Engineer: The target is a DUF6894 domain-containing protein from Methylobacterium.

Target sequence: MPRYFFHTRIGADTITDPTGTELRDADHAWDVARDTAQAAMQAETASRLLGAVLVVTDAEGEVVLEFPFAEAVTLAPDSDETVH

Starting nanobody: QVQLQESGGGLVQPGGSLRLSCAASGFTFSDYFMSWVRQAPGEGREWVSYITPKGRYTYYADSVKGRFTIARDNVKNTLYLLMDSLKSDDTAVYYCARIKRGGRGPGALSGIDVWGQGTQVTVSS

Computed backbone of the complex, before any changes:
Amino acid sequence: MPRYFFHTRIGADTITDPTGTELRDADHAWDVARDTAQAAMQAETASRLLGAVLVVTDAEGEVVLEFPFAEAVTLAPDSDETVH
Amino acid sequence: QVQLQESGGGLVQPGGSLRLSCAASGFTFSDYFMSWVRQAPGEGREWVSYITPKGRYTYYADSVKGRFTIARDNVKNTLYLLMDSLKSDDTAVYYCARIKRGGRGPGALSGIDVWGQGTQVTVSS
Repeated sequence: MPRYFFHTRIGADTITDPTGTELRDADHAWDVARDTAQAAMQAETASRLLGAVLVVTDAEGEVVLEFPFAEAVTLAPDSDETVH
Repeated sequence: QVQLQESGGGLVQPGGSLRLSCAASGFTFSDYFMSWVRQAPGEGREWVSYITPKGRYTYYADSVKGRFTIARDNVKNTLYLLMDSLKSDDTAVYYCARIKRGGRGPGALSGIDVWGQGTQVTVSS
């Protein structure tokens, strides 16, 4: 199975994924990237990611996709515990 | 000045094929993700396909998967869309689009910073 690397670009800095994850194909990598960004935007550090981009590469370093974390934000809350 | 110019649209019968081209100028074409987007009469714009800068990875909307092929020639600075097995639902203006650095590509229009003028594809019954 191909190995994909999930890096986070924040401003001029990049937090690299040194290990990677074996996934079925690039479509699977897209699904994982979307889910990763959604999960990260649910965490308390979400405000630090609003200008950040998830950058996925293959083992040869070629960019597979880019996903801005801000695009994972839900416009309407769907949590029962949210108080307005 | 950044420019995208589509060509190759026309009238075709159902089941037919067309090849769309998009000539890019004014920027380093090989550095950018590129996309095709279409707009049917009375509809919003629909993302169709997306290709990585070197062309190694391609993505398609479910409605066109298996029938359309996106490709690029980074020497000629040209993006292509090969359309096979065309249906009446494929009738639309087709736009070539450049995705900004760090912009989302597959399944979204939010990353597009440059649009072409569009080329009309009509599939008549």

Analyst: All structures and outcomes here are computed predictions, untested by experiment.

Engineer: What does G102R do in the binder's CDR3?

Analyst: Predicted binding is reduced. Gly102 hydrogen-bonds through its backbone to Glu66, on a target strand, while the arginine design has no reliable pose. A long side chain may obstruct that close backbone approach. The starting design remains the incumbent, the one each substitution builds on.

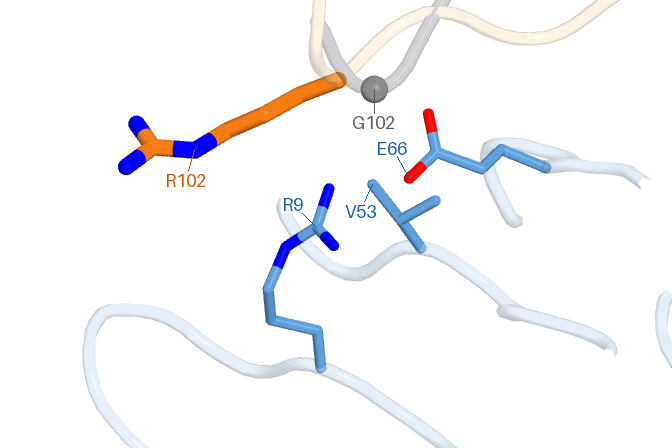
G102R is overlaid on the earlier pose, with the old residue gray, the new one orange, and target Arg9, Val53 and Glu66 blue. These views use one predicted model apiece and draw its polar contacts as dashes; the description keeps to bonds found in a majority of the models.

Engineer: And next door, G103H?

Analyst: It comes out behind in the prediction. Gly103 only grazes target Glu66 and Pro68, and with histidine the binder's placement is uncertain. Such light contacts explain little, though the loop may need glycine's flexibility.

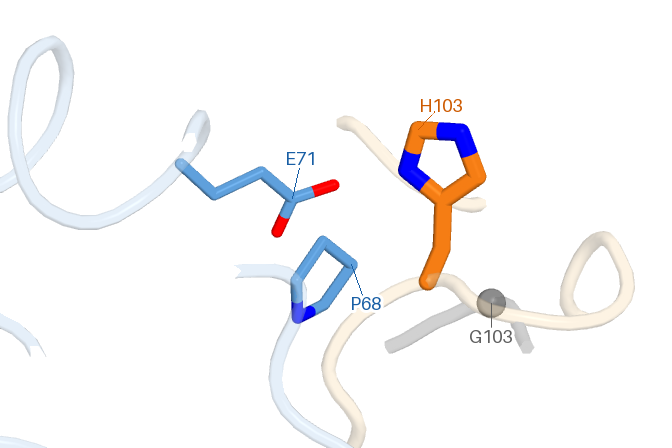
G103H is shown with target Pro68 and Glu71.

Engineer: What about K54H, in CDR2?

Analyst: Computed binding goes down. Lys54 rests against Glu62 in an acidic target loop, and the histidine design finds no dependable pose. Histidine is shorter and mostly uncharged, so it probably complements that loop less well.

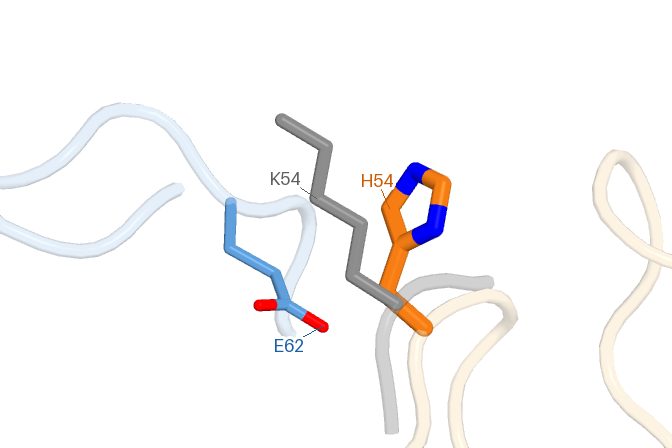
K54H appears beside target Glu62.

Engineer: How does the CDR3 pair G102V/S110T fare?

Analyst: Predicted affinity falls sharply. Gly102 and Ser110 hydrogen-bond to target Glu66 and Glu71 respectively, and no convincing complex emerges once they are replaced. Both new side chains branch near the backbone and could crowd those bonds, but their effects cannot be separated.

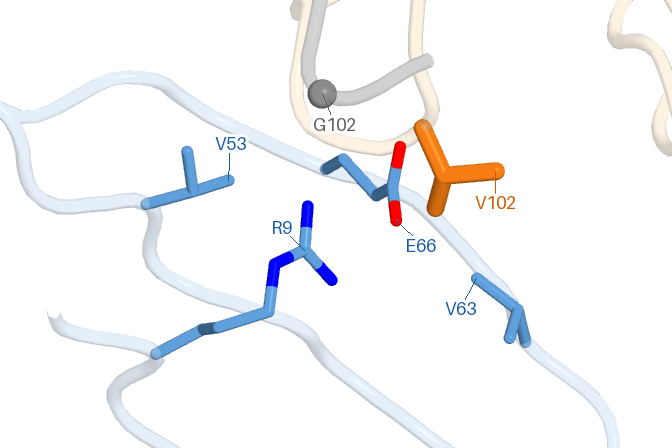
G102V is overlaid on the earlier pose near target Arg9, Val53, Val63 and Glu66.

Engineer: Back in CDR2, what happens with Y57R?

Analyst: Predicted binding is essentially unchanged. Tyr57 lies against target Ala26, Asp58 and Val64, with a hydrogen bond to Asp58. The arginine design docks differently: Arg57 meets target Trp30 and forms salt bridges with Asp31 and Asp78, but sits near the like charge of Arg34. This looks like one set of interactions traded for another of similar worth. The incumbent keeps tyrosine.

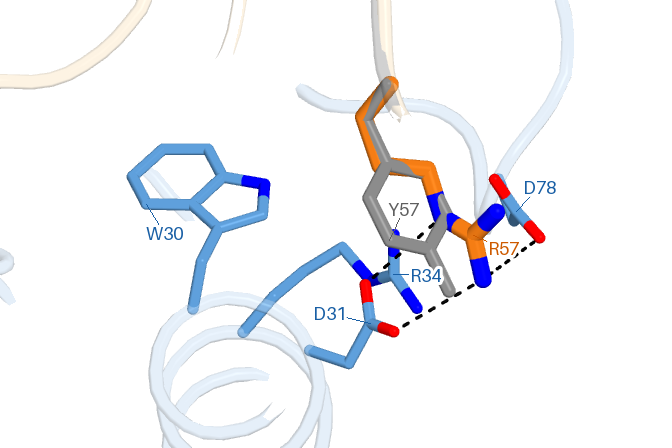
Y57R is shown with target Trp30, Asp31, Arg34 and Asp78, the old binder overlaid on the new pose.

Engineer: What does an acidic substitution, G102E, give?

Analyst: A design that is inferior by the score. Glycine's backbone bond to target Glu66 gives way to an unresolved pose. Since positive, negative and, in a pair, hydrophobic replacements all fall behind, size or backbone shape is a likelier cause than charge.

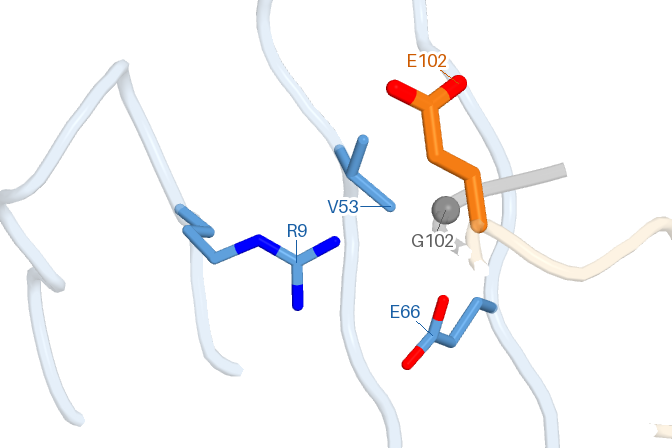
G102E is drawn with target Arg9, Val53 and Glu66.

Engineer: How about F33L/Y57S, spanning CDR1 and CDR2?

Analyst: Computed binding goes down steeply. Phe33 covers target Val63, Leu65 and Glu66, while Tyr57 reaches Val64 on the same strand and bonds to Asp58. With the smaller residues, the binder has no settled position. Losing two aromatic rings plausibly removes much of the packing, though either substitution could dominate.

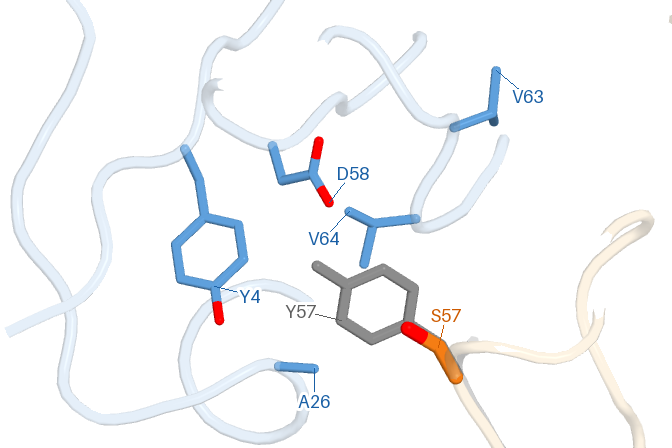
Y57S is overlaid on the earlier pose among target Tyr4, Ala26, Asp58, Val63 and Val64.

Engineer: And reversing a charge with K54D?

Analyst: Predicted binding is greatly reduced. Lysine's place beside target Glu62 goes to a negative side chain, and no trustworthy pose results. Repulsion from the acidic loop would explain why aspartate costs more than histidine.

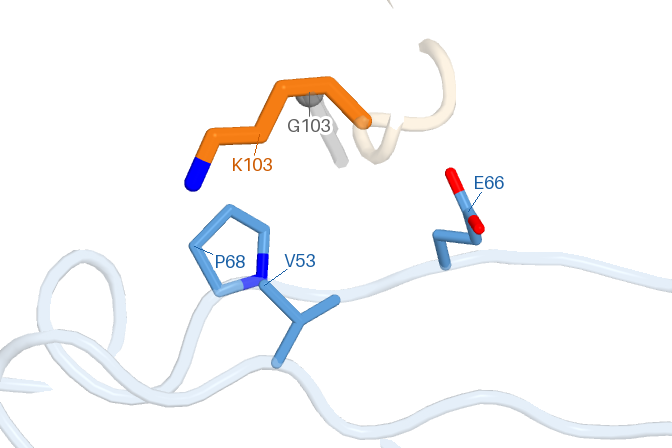
K54D is overlaid on the earlier pose beside target Glu62.

Engineer: What comes of F33Y/P106R?

Analyst: That design comes out behind in the prediction. In the incumbent, Phe33 sits on a largely hydrophobic stretch and CDR3's Pro106 leans on Trp30, in a target helix. The new pose is too uncertain to read. Added polarity might be unwelcome at either spot, but the pair does not show which.

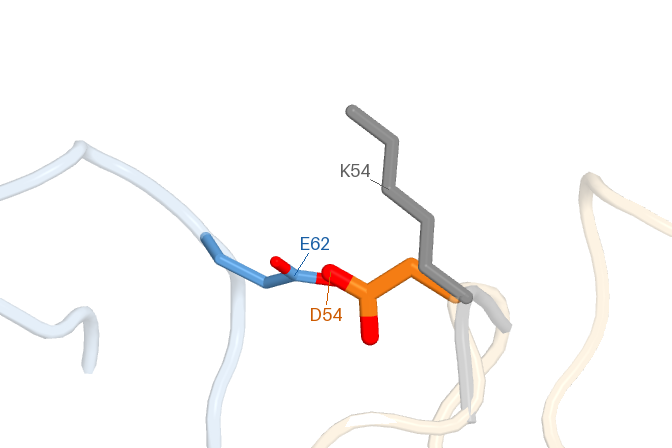
F33Y appears with target Val63, Val64, Leu65 and Glu66.

Engineer: What about R104H, in CDR3?

Analyst: Predicted affinity falls. Arg104 stretches across target Trp30, Phe67 and Pro68 and makes a salt bridge with Glu71, whereas the histidine design cannot be placed reliably. Histidine probably lacks the reach and charge to do both jobs.

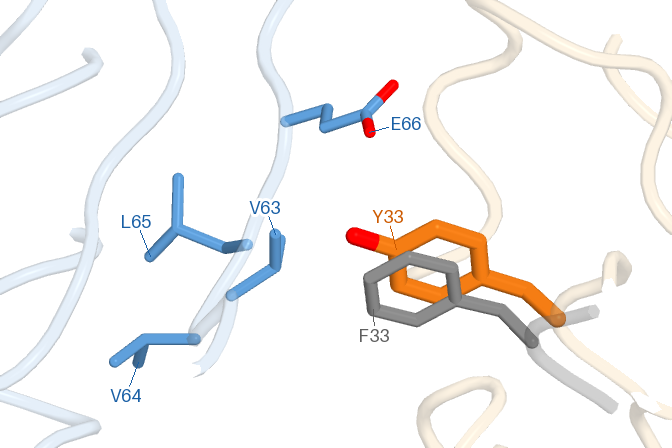
R104H is shown among target Trp30, Glu66, Phe67, Pro68 and Glu71.

Engineer: And Y59F, in CDR2?

Analyst: Predicted binding is improved. Tyr59 touches target Ala26 and hydrogen-bonds to the backbone of Val64. Phe59 gives up that bond but nestles against target Ala26, Asp27, Trp30 and Val64, while the binder's Arg104 loses its contact with Trp30. Without the hydroxyl, the ring may settle more freely between helix and strand. A hydrogen bond can be worth little when its partners must shed water to form it. This design becomes the incumbent.

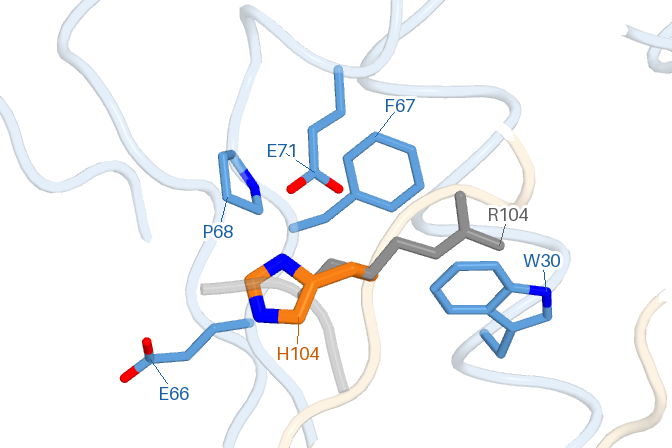

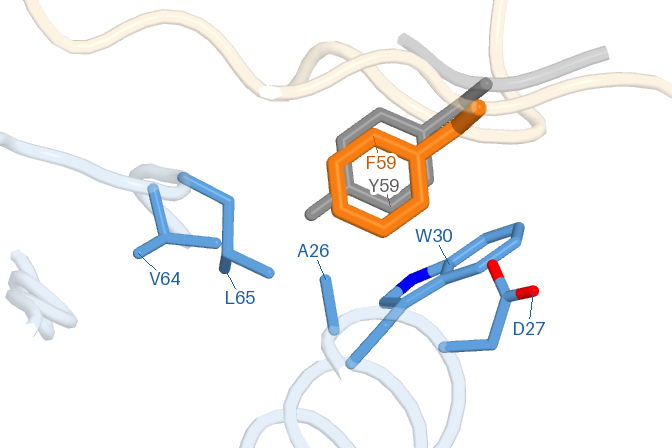

Y59F is drawn with target Ala26, Asp27, Trp30, Val64 and Leu65.

Engineer: On that background, what does K54Q/R56N do?

Analyst: It is far inferior by the score. In the incumbent, Lys54 forms a salt bridge with target Glu62, and its CDR2 neighbour Arg56 bridges to Asp58 and Glu60. The neutral amides yield no credible pose. Polarity alone seems insufficient for this acidic patch, although neither substitution is tested alone.

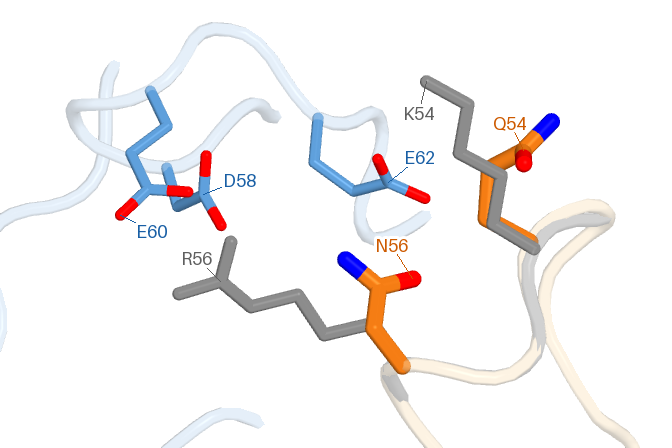
K54Q/R56N is overlaid on the earlier pose with target Asp58, Glu60 and Glu62.

Engineer: How does T52Y turn out?

Analyst: Computed binding goes down a long way. Thr52, in CDR2, sits against target Val64, and with tyrosine the docking is unresolved. A large ring probably cannot fit where the compact threonine does.

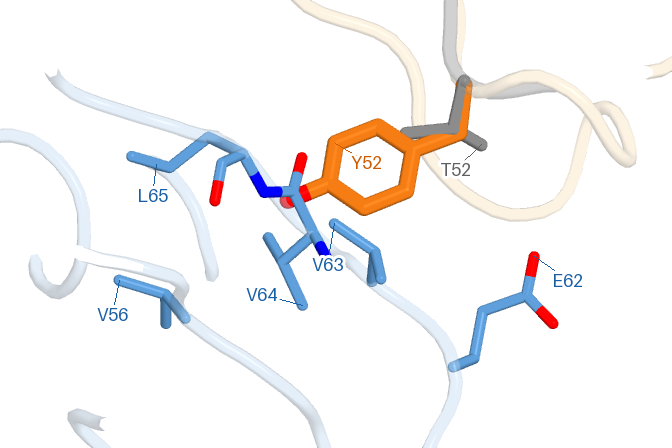
T52Y is overlaid on the earlier pose near target Val56, Glu62, Val63, Val64 and Leu65.

Engineer: What about R56K/P106Y?

Analyst: Predicted affinity rises sharply. Lys56 keeps arginine's salt bridges to target Asp58 and Glu60 and its contact with Glu62. Tyr106 lies on target Trp30, as proline does in the incumbent. Elsewhere in the binder, Phe33 gains target Val64, Arg104 regains Trp30, and Phe59 loses Trp30. Tyrosine may offer the tryptophan a broader face, or removing proline may relax CDR3. Still, these similar contacts do not explain so large a gain, and neither substitution can take sole credit. Both carry forward into the new incumbent.

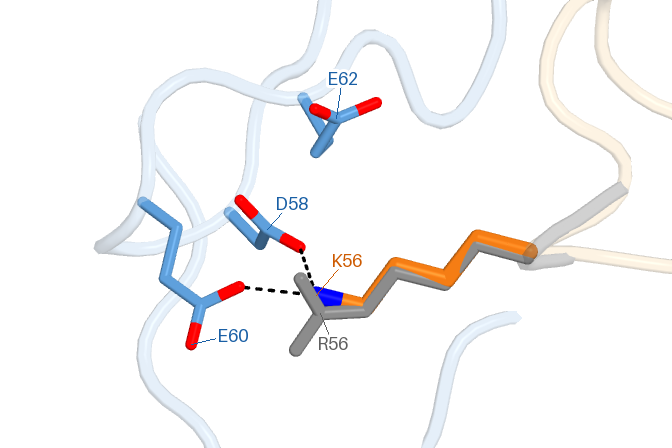
R56K appears with target Asp58, Glu60 and Glu62.

Engineer: And T52S/K56L?

Analyst: It comes out far behind in the prediction. Thr52 contacts target Val64 and Lys56 pairs with Asp58 and Glu60, but the new design has no clear pose. Leucine cannot form salt bridges, and serine lacks threonine's methyl group. Either loss could matter, and the incumbent stands.

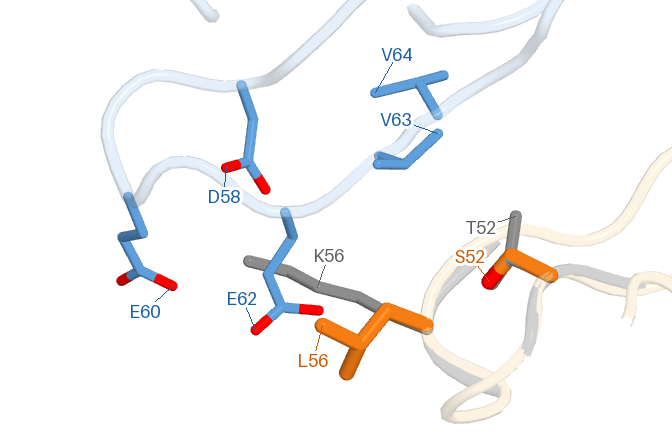
T52S/K56L is overlaid on the earlier pose with target Asp58, Glu60, Glu62, Val63 and Val64.

Engineer: Which design is best overall?

Analyst: Y59F/R56K/P106Y, which is far ahead of the start in predicted binding and has a confidently modelled interface.

Its sequence: QVQLQESGGGLVQPGGSLRLSCAASGFTFSDYFMSWVRQAPGEGREWVSYITPKGKYTFYADSVKGRFTIARDNVKNTLYLLMDSLKSDDTAVYYCARIKRGGRGYGALSGIDVWGQGTQVTVSS

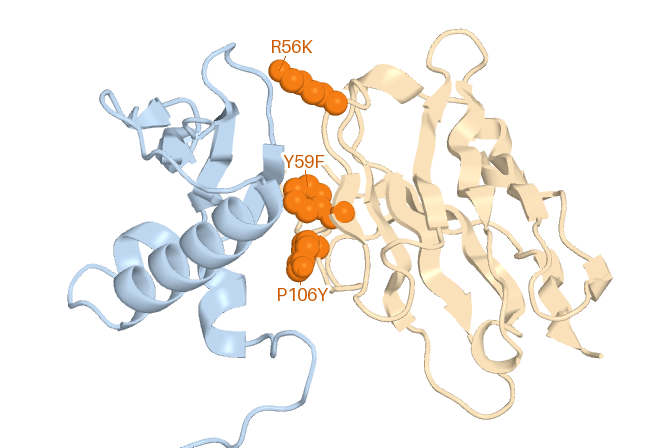
The whole final complex shows the target in pale blue and the binder in pale orange, with side chains that differ from the start as orange spheres.

Engineer: So what does this target want from a binder?

Analyst: The predictions favor positive side chains facing the target's Asp58, Glu60 and Glu62, with lysines at binder positions 54 and 56 in the best design. Along the target's Val63 to Glu66, they favor the binder's aromatic Phe33 and Tyr57 and compact Thr52. Against the helix bearing target Ala26 and Trp30, they prefer phenylalanine to tyrosine at binder position 59, and Tyr106 fits there too, though it is tested only alongside Lys56.

In CDR3, the favored design retains the long Arg104 across target Trp30, Pro68 and Glu71, the small Ser110 bonding to Glu71, and glycines at 102 and 103 near Glu66. The predictions argue against adding side chains at those glycines, adding bulk at 52, or removing or reversing CDR2's positive charges. With less certainty, since the evidence comes from a pair, they also discourage replacing the rings at 33 and 57 with smaller residues.